User: The surface this antibody Fv covers is a stretch of beta strands and neighbouring loops on a threonyl and alanyl tRNA synthetase/DHHA1 domain protein from Acidobacteriota.

Target: MTFNSVVTDIRLESRTGLVGTWLMSLDHTEFLPGSTGILEAVTRSGTRLEIPVTSVITDDDGVTWHVVEKPLAAGTDVTGRTG

Starting Fv: VH: EVQLVESGGGLVQPGGSLRLSCAASGFTIRDYLMNWVRQAPGKGLEWVGEISGYRRPPTTHYAESVKGRFTISRDDSKNSLYLQMNSLKTEDTAVYYCARDPRIRVKGSNDDLYSSPWGQGTTVTVSS VL: DIVMTQTPLSLSVTPGQPASISCKSSQSVELSEDFKFLNWVLQKPGQSPQRLIYEISNRDSGVPDRFSGSGSGTDFTLKISRVEAEDVGVYYCMQFFGPLTFGQGTKLEIK

Co-folded model of the target and the binder:
Amino acid sequence: MTFNSVVTDIRLESRTGLVGTWLMSLDHTEFLPGSTGILEAVTRSGTRLEIPVTSVITDDDGVTWHVVEKPLAAGTDVTGRTG
Amino acid sequence: EVQLVESGGGLVQPGGSLRLSCAASGFTIRDYLMNWVRQAPGKGLEWVGEISGYRRPPTTHYAESVKGRFTISRDDSKNSLYLQMNSLKTEDTAVYYCARDPRIRVKGSNDDLYSSPWGQGTTVTVSS
Amino acid sequence: DIVMTQTPLSLSVTPGQPASISCKSSQSVELSEDFKFLNWVLQKPGQSPQRLIYEISNRDSGVPDRFSGSGSGTDFTLKISRVEAEDVGVYYCMQFFGPLTFGQGTKLEIK
Repeated sequence: MTFNSVVTDIRLESRTGLVGTWLMSLDHTEFLPGSTGILEAVTRSGTRLEIPVTSVITDDDGVTWHVVEKPLAAGTDVTGRTG
Repeated sequence: EVQLVESGGGLVQPGGSLRLSCAASGFTIRDYLMNWVRQAPGKGLEWVGEISGYRRPPTTHYAESVKGRFTISRDDSKNSLYLQMNSLKTEDTAVYYCARDPRIRVKGSNDDLYSSPWGQGTTVTVSS
Repeated sequence: DIVMTQTPLSLSVTPGQPASISCKSSQSVELSEDFKFLNWVLQKPGQSPQRLIYEISNRDSGVPDRFSGSGSGTDFTLKISRVEAEDVGVYYCMQFFGPLTFGQGTKLEIK
């Protein structure tokens, strides 16, 4: 399943050495908690990126966070691919 | 408004213990990686340690100078961060600050979301 | 750990003259063109540290335009085009790519 969205927020969750685990929120998402998938984006230079979503969590306020190792800036357009 | 208020500093003898608190307002501490930073009198800024946001159990990392003696924890229900300091040494004398990780980015916001403000700090003096 | 090295550690400047502070990191503190994990912090006498420049080159609110930050990769510079008496204090570069680390500080004084 694919959908289009925009990155709304990012936060550093944890790290191992210099490798970070980041949380990214989207303005809407088809990812379900506990699922995995891919976020696709195009950089300002035109390079296509595929960012693995390794986990999905929901906070107490109902915000869905997509766990990634390579963050995208807020305002980045993304295509999500679940599954 | 984002605010961090440190407390619990005081005078303690070498070998003693002290617990510092950091009360957060204007944001939910659970969502963020949080840091402790200190400044010895007349010296520069030194990172003490960090605690992860959502991860349970939380992961922590410490500067070598405090590893094994200091423990960072938090209480999400009180929106508060803690630093338990044991086996204190005279070189632990410093002003201690808590800080939210500065990596936050929100497009179009006038909020200061690229860096956390610094509080007033709390002073720890380790002296005979 | 990412080591931040500031030079000079002390500056004594005649008012109206320029000042320049160098900060070098032991490894890159940038992630793509979108993330620049370097800030400059000023601690005025008797005060807590406060942010001056964020993400290499952006002045914080209320910071005069005589302050400018520049650099990329591992080499960064803070410049003050004309030093004024209110600029006295200790300047720190700070990286937040990894666990926070700071330069040693540069003490700016008026001659």

How do they meet?

Advisor: All structures and binding effects here are computed, with none measured experimentally. Numbering is sequential along each chain; H: and L: mark the heavy and light chains, and target residues have no prefix.

The heavy chain covers Arg11 through Arg15, while the light chain reaches Leu18, Trp22 and the Pro71 loop. Each candidate is compared with its parent, the best design so far.

User: What does H:I104V/L:L31I/L:F35Y/L:F97D do?

Advisor: H:Ile104 grazes Ile10, L:Leu31 meets Pro71, L:Phe35 covers Ile10 and Pro71 through Ala73, and L:Phe97 rests against Leu18. Predicted affinity decreases. No reliable pose emerges, but placing aspartate beside nonpolar Leu18 may be costly.

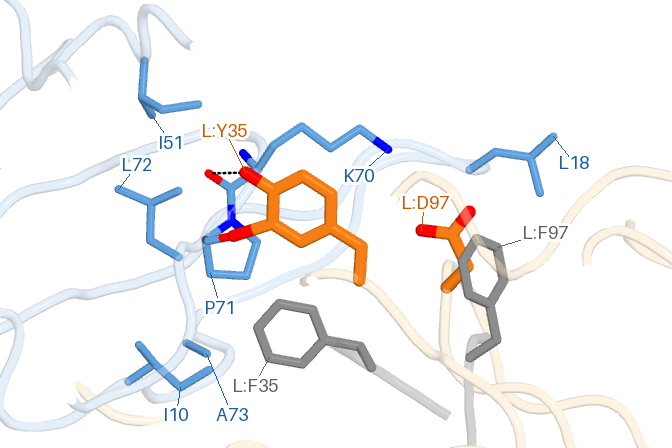
L:F35Y/L:F97D near Ile10, Leu18 and Pro71, with old side chains gray, new ones orange and target residues blue. In every panel, a dashed line is a polar contact in that particular model; the text counts only contacts that most of the models share.

User: And H:E50Q/L:E33N/L:F35K/L:G98A?

Advisor: H:Glu50 forms a salt bridge with Arg15, which the L:Gly98 backbone also hydrogen-bonds. L:Glu33 brushes Arg44 and Ser45, and L:Phe35 covers the Pro71 loop. This is a poorer predicted binder. Its placement is uncertain; losing a charge pair and an aromatic contact could both matter.

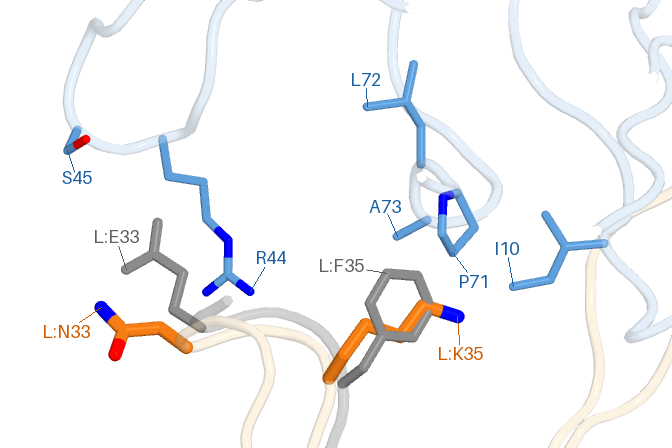
L:F35K/L:E33N overlaid on the parent's pose near Arg44 and Pro71.

User: What about H:L33Y/H:K107H/L:F97D/L:G98W?

Advisor: H:Leu33 contacts Leu12, H:Lys107 skims Ala74, L:Phe97 meets Leu18, and L:Gly98 bonds to Arg15. The set is predicted to impair binding. Without a dependable pose, crowding by the new tyrosine and tryptophan is only a possibility.

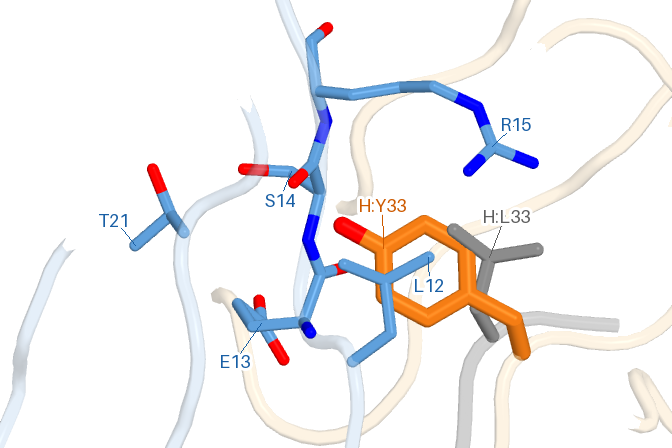
H:L33Y overlaid on the parent's pose near Leu12 and Ser14.

User: How does H:R105S/H:K107L/L:F97L/L:G98S fare?

Advisor: H:Arg105 lightly touches Thr8 through Ile10 and, like H:Lys107, Ala74. L:Phe97 and L:Gly98 engage Leu18 and Arg15. Predicted affinity is lower. The complex is unresolved, and the cost could lie in either chain's CDR3.

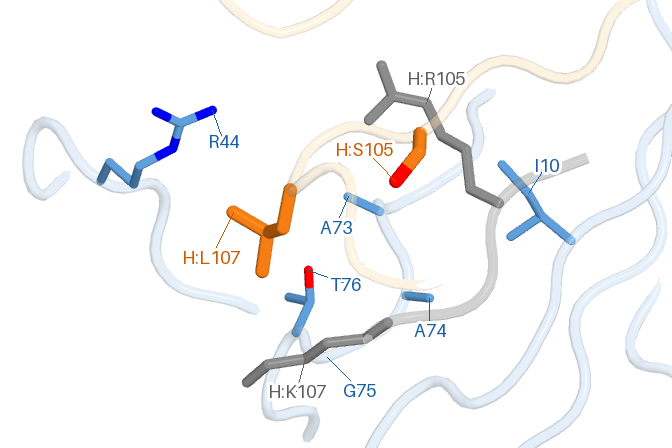
H:K107L/H:R105S overlaid on the parent's pose near Ile10 and Ala74.

User: And H:E50Q/H:S52K/H:D101N/L:E33W?

Advisor: H:Glu50 and H:Asp101 both pair with Arg15, H:Ser52 lies against Ser14, and L:Glu33 grazes the Arg44 loop. Predicted affinity decreases. No clear pose results, but neutralizing both acids while adding lysine plausibly makes this site less hospitable to arginine.

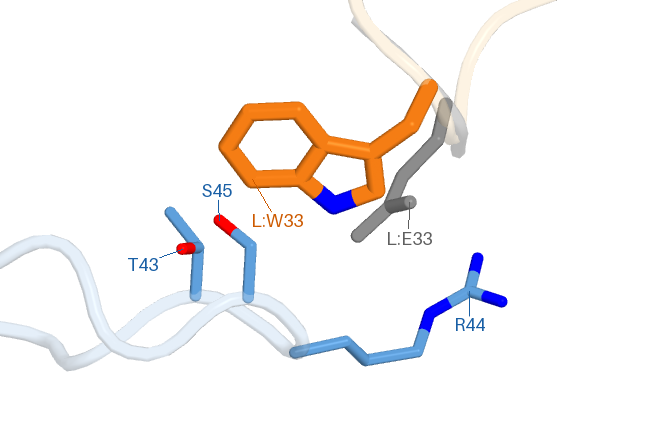
L:E33W overlaid on the parent's pose near Arg44 and Ser45.

User: What happens with H:R30Y/H:E50Q/H:D101L/H:R103W?

Advisor: H:Arg30 pairs with Asp60, and the two acids with Arg15. H:Arg103 lies against Leu12 and Trp22, close to Arg15's like charge. The candidate is a poorer predicted binder. Its geometry is uncertain, though the lost salt bridges probably outweigh any relief of repulsion.

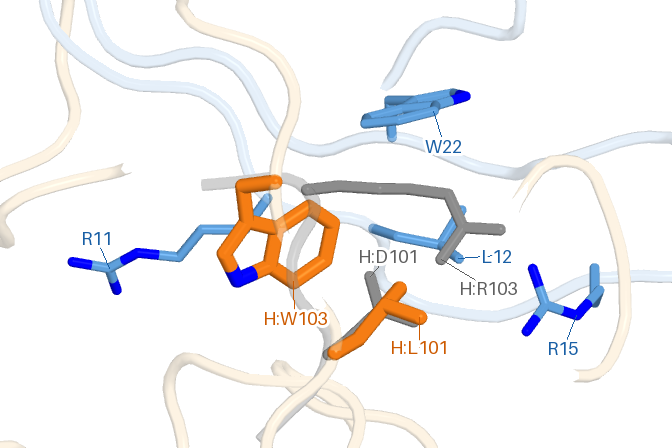
H:R103W/H:D101L overlaid on the parent's pose near Leu12, Arg15 and Trp22.

User: What about H:R55Y alone?

Advisor: H:Arg55 rests against Glu13 and hydrogen-bonds to it through the backbone. Predicted affinity increases, and this becomes the parent. Tyrosine keeps both interactions, so the contacts leave the gain unexplained; a less flexible side chain may help.

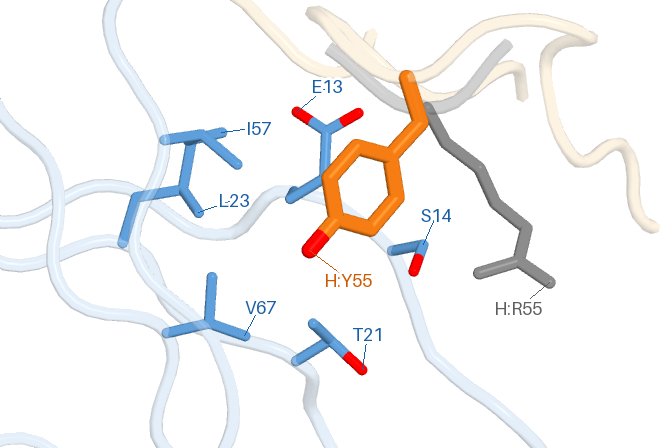
H:R55Y near Glu13, Leu23 and Ile57.

User: And H:L33V/H:G53N/H:Y55L/L:L100Y?

Advisor: H:Leu33 meets Leu12, H:Gly53 and H:Tyr55 bond to Glu13, and L:Leu100 brushes Arg15. Predicted affinity is much lower. There is no trustworthy pose, but replacing glycine and tyrosine may disturb how CDR-H2 fits against Glu13.

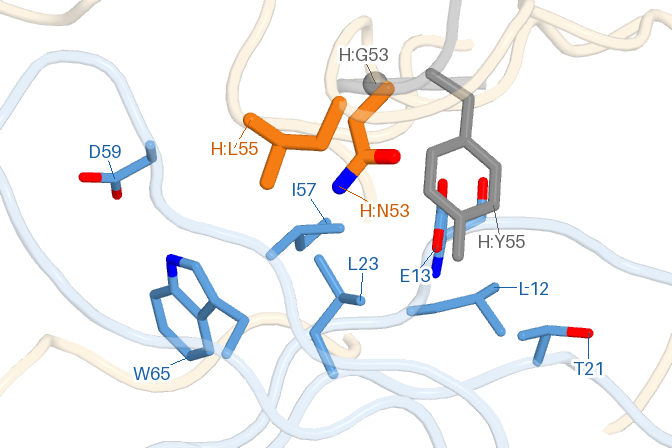
H:Y55L/H:G53N near Glu13, Leu23 and Ile57.

User: How about H:R30S/H:Y55R/H:K107D/L:G98S?

Advisor: H:Arg30 pairs with Asp60, H:Tyr55 engages Glu13, and L:Gly98 bonds to Arg15; H:Lys107 has no stable contact in this parent. This is a far poorer predicted binder, with no settled placement. Undoing the tyrosine gain and removing a salt bridge may both contribute.

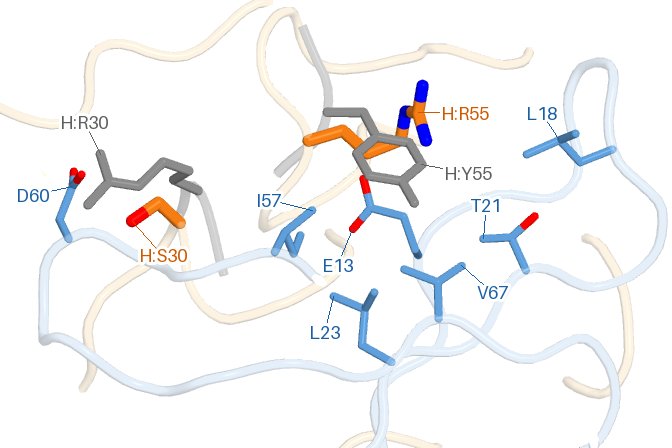
H:Y55R/H:R30S near Glu13 and Asp60.

User: What does H:R30P/H:R105S/L:F35Y/L:F37Y do?

Advisor: H:Arg30 pairs with Asp60, while H:Arg105 skims Asp9, Ile10 and Ala73. L:Phe35 covers Ile10 and the Pro71 loop, and L:Phe37 meets Trp22. Predicted affinity decreases sharply. The pose is uncertain; proline may strain CDR-H1, and added hydroxyls may suit these nonpolar patches poorly.

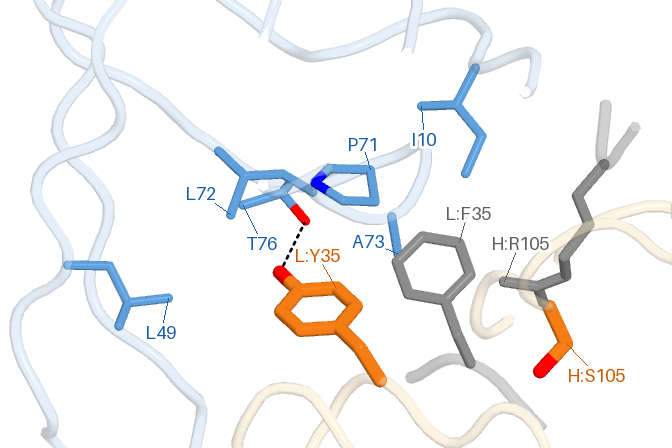
L:F35Y/H:R105S near Ile10, Pro71 and Ala73.

User: And H:G53R alone?

Advisor: H:Gly53 makes a backbone-to-backbone hydrogen bond with Glu13. The substitution is predicted to impair binding greatly. No reliable complex emerges, but such a close backbone approach may leave little room for a side chain.

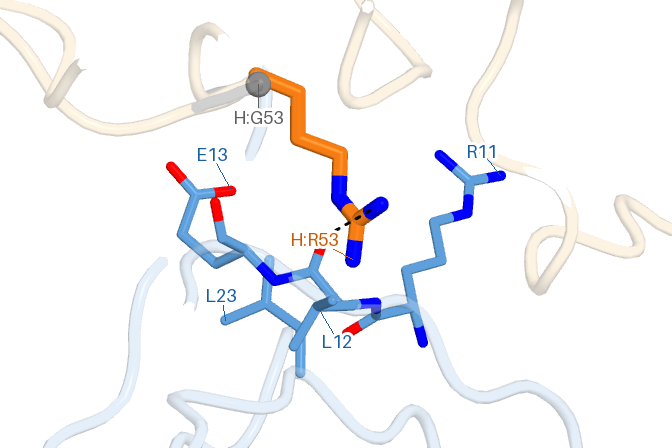
H:G53R near Arg11, Glu13 and Leu23.

User: What about H:R30Y alone?

Advisor: H:Arg30 supplies the salt bridge to Asp60. Predicted affinity is far lower. Tyrosine cannot be placed with confidence, but this isolated substitution suggests that the positive charge matters.

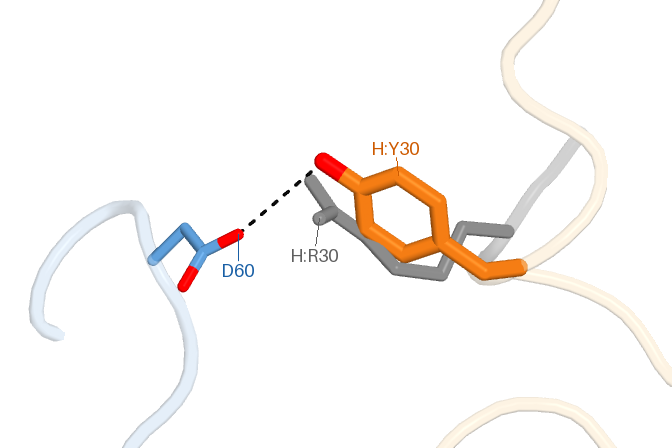
H:R30Y near Asp60.

User: And H:Y54T?

Advisor: H:Tyr54 bonds to Glu13 through its backbone and lies against Ile57 and Asp59. Predicted affinity decreases. The new contacts are uncertain, though threonine is probably too short to cover the same surface.

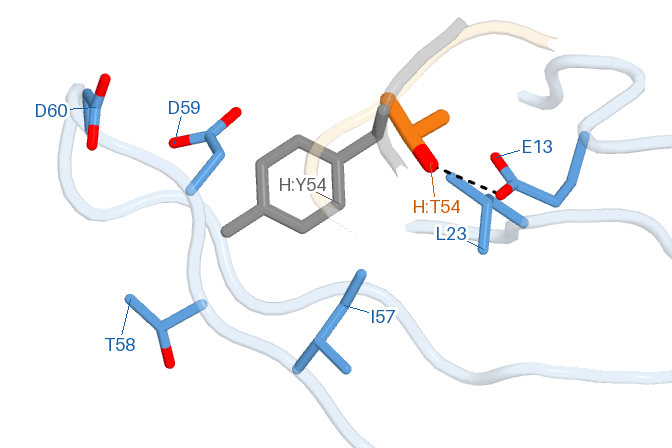
H:Y54T near Glu13, Ile57 and Asp59.

User: How does H:R105S/H:V106K/H:K107L/L:S32N fare?

Advisor: H:Arg105 grazes Asp9, Ile10 and Ala73, and H:Val106 rests against Asp9. H:Lys107 and L:Ser32 lack stable contacts. This is a far better predicted binder and becomes the parent.

H:Ser105 and H:Leu107 form backbone-to-backbone hydrogen bonds with Ile10 and Thr8, respectively, as H:Arg103 now does with Leu12. The serine also bonds to the Ala74 backbone, the leucine lies against Thr8, and H:Lys106 keeps the Asp9 contact. L:Asn32 bonds to the Pro71 backbone. Elsewhere, H:Tyr32 gains contact with Arg11, while L:Ile2, L:Asp34 and L:Phe35 lose touch with Leu18, Ala73 and Ile10, respectively.

CDR-H3 appears to pair with the target strand, perhaps because a small serine lets it approach. However, H:R105S/H:K107L also appears in an earlier, poorer predicted binder, so context matters and no single substitution earns the credit.

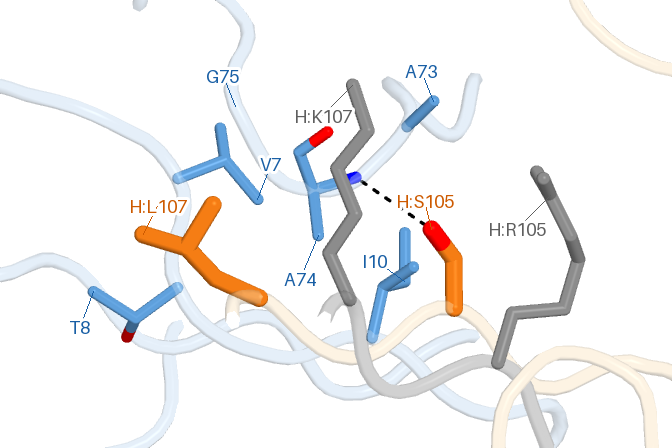
H:R105S/H:K107L near Thr8, Ile10 and Ala74.

User: What about H:G53I?

Advisor: H:Gly53 still pairs with the Glu13 backbone. Predicted affinity is much lower. Isoleucine touches Glu13 and Leu23, but the hydrogen bond disappears, and H:Asp31 and H:Tyr32 lose contacts with Arg11. H:Arg103 nears Arg11's like charge, while H:Asp101 gains a bridge to Arg15 and H:Ile104 meets Ile10. Added bulk probably shifts the loop, consistent with the arginine and asparagine candidates.

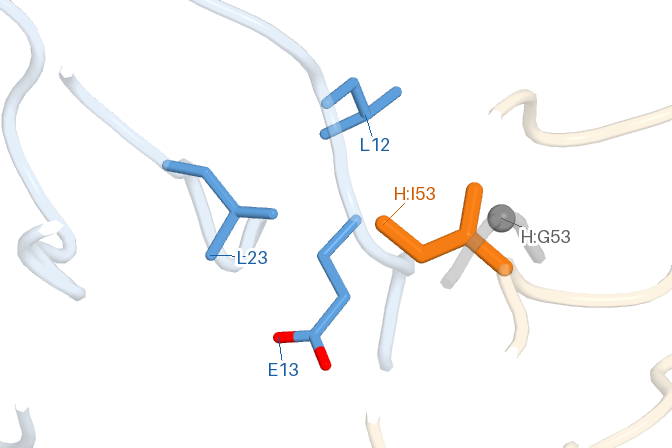
H:G53I near Leu12, Glu13 and Leu23.

User: And H:D101E/H:K106V/L:N32S/L:I56V?

Advisor: H:Asp101 brushes Leu12, H:Lys106 meets Asp9, L:Asn32 bonds to Pro71, and L:Ile56 has no lasting contact. Predicted affinity is essentially unchanged, so the parent stays.

H:Glu101 reaches Leu12 and pairs with Arg15; the other new residues make no stable contacts. H:Arg103 trades Leu12 for a salt bridge with Asp9, H:Leu33 and H:Ile104 gain packing, and H:Arg30 loses Asp60. Gains and losses may cancel.

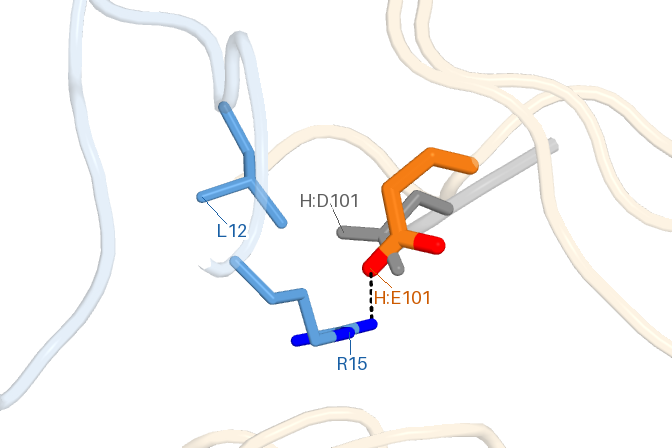
H:D101E near Leu12 and Arg15.

User: Which design comes out best, and what does this target want?

Advisor: The best carries H:R55Y/H:R105S/H:V106K/H:K107L/L:S32N, with a confidently modelled interface and far higher predicted affinity than the start.

Final Fv: VH: EVQLVESGGGLVQPGGSLRLSCAASGFTIRDYLMNWVRQAPGKGLEWVGEISGYYRPPTTHYAESVKGRFTISRDDSKNSLYLQMNSLKTEDTAVYYCARDPRISKLGSNDDLYSSPWGQGTTVTVSS VL: DIVMTQTPLSLSVTPGQPASISCKSSQSVELNEDFKFLNWVLQKPGQSPQRLIYEISNRDSGVPDRFSGSGSGTDFTLKISRVEAEDVGVYYCMQFFGPLTFGQGTKLEIK

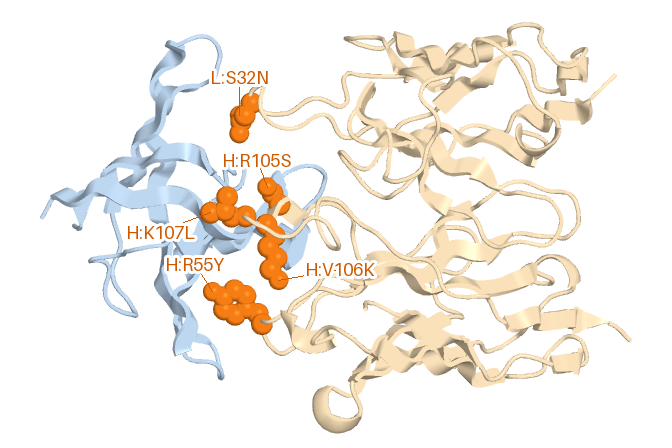
The final complex, with the target pale blue, the binder pale orange and side chains differing from the start as orange spheres.

The predictions favor backbone pairing along Thr8 through Glu13, supplied by H:Leu107, a small H:Ser105, H:Arg103 and H:Gly53. Around it they favor complementary charges: H:Arg30 for Asp60, H:Asp31 for Arg11, H:Glu50 for Arg15 and L:Asp34 for Arg44. Aromatic rings cover the flanks, with H:Tyr54 and H:Tyr55 near Ile57, L:Phe35 on the Pro71 loop, L:Phe37 on Trp22 and L:Phe97 on Leu18.

Single substitutions support H:Arg30, H:Gly53, H:Tyr54 and H:Tyr55 most directly; the other preferences are inferred from contacts and grouped changes. The predictions argue against adding bulk at H:Gly53, shortening H:Tyr54, neutralizing the partners of Asp60 or Arg15, and putting charges on the light chain's nonpolar contacts.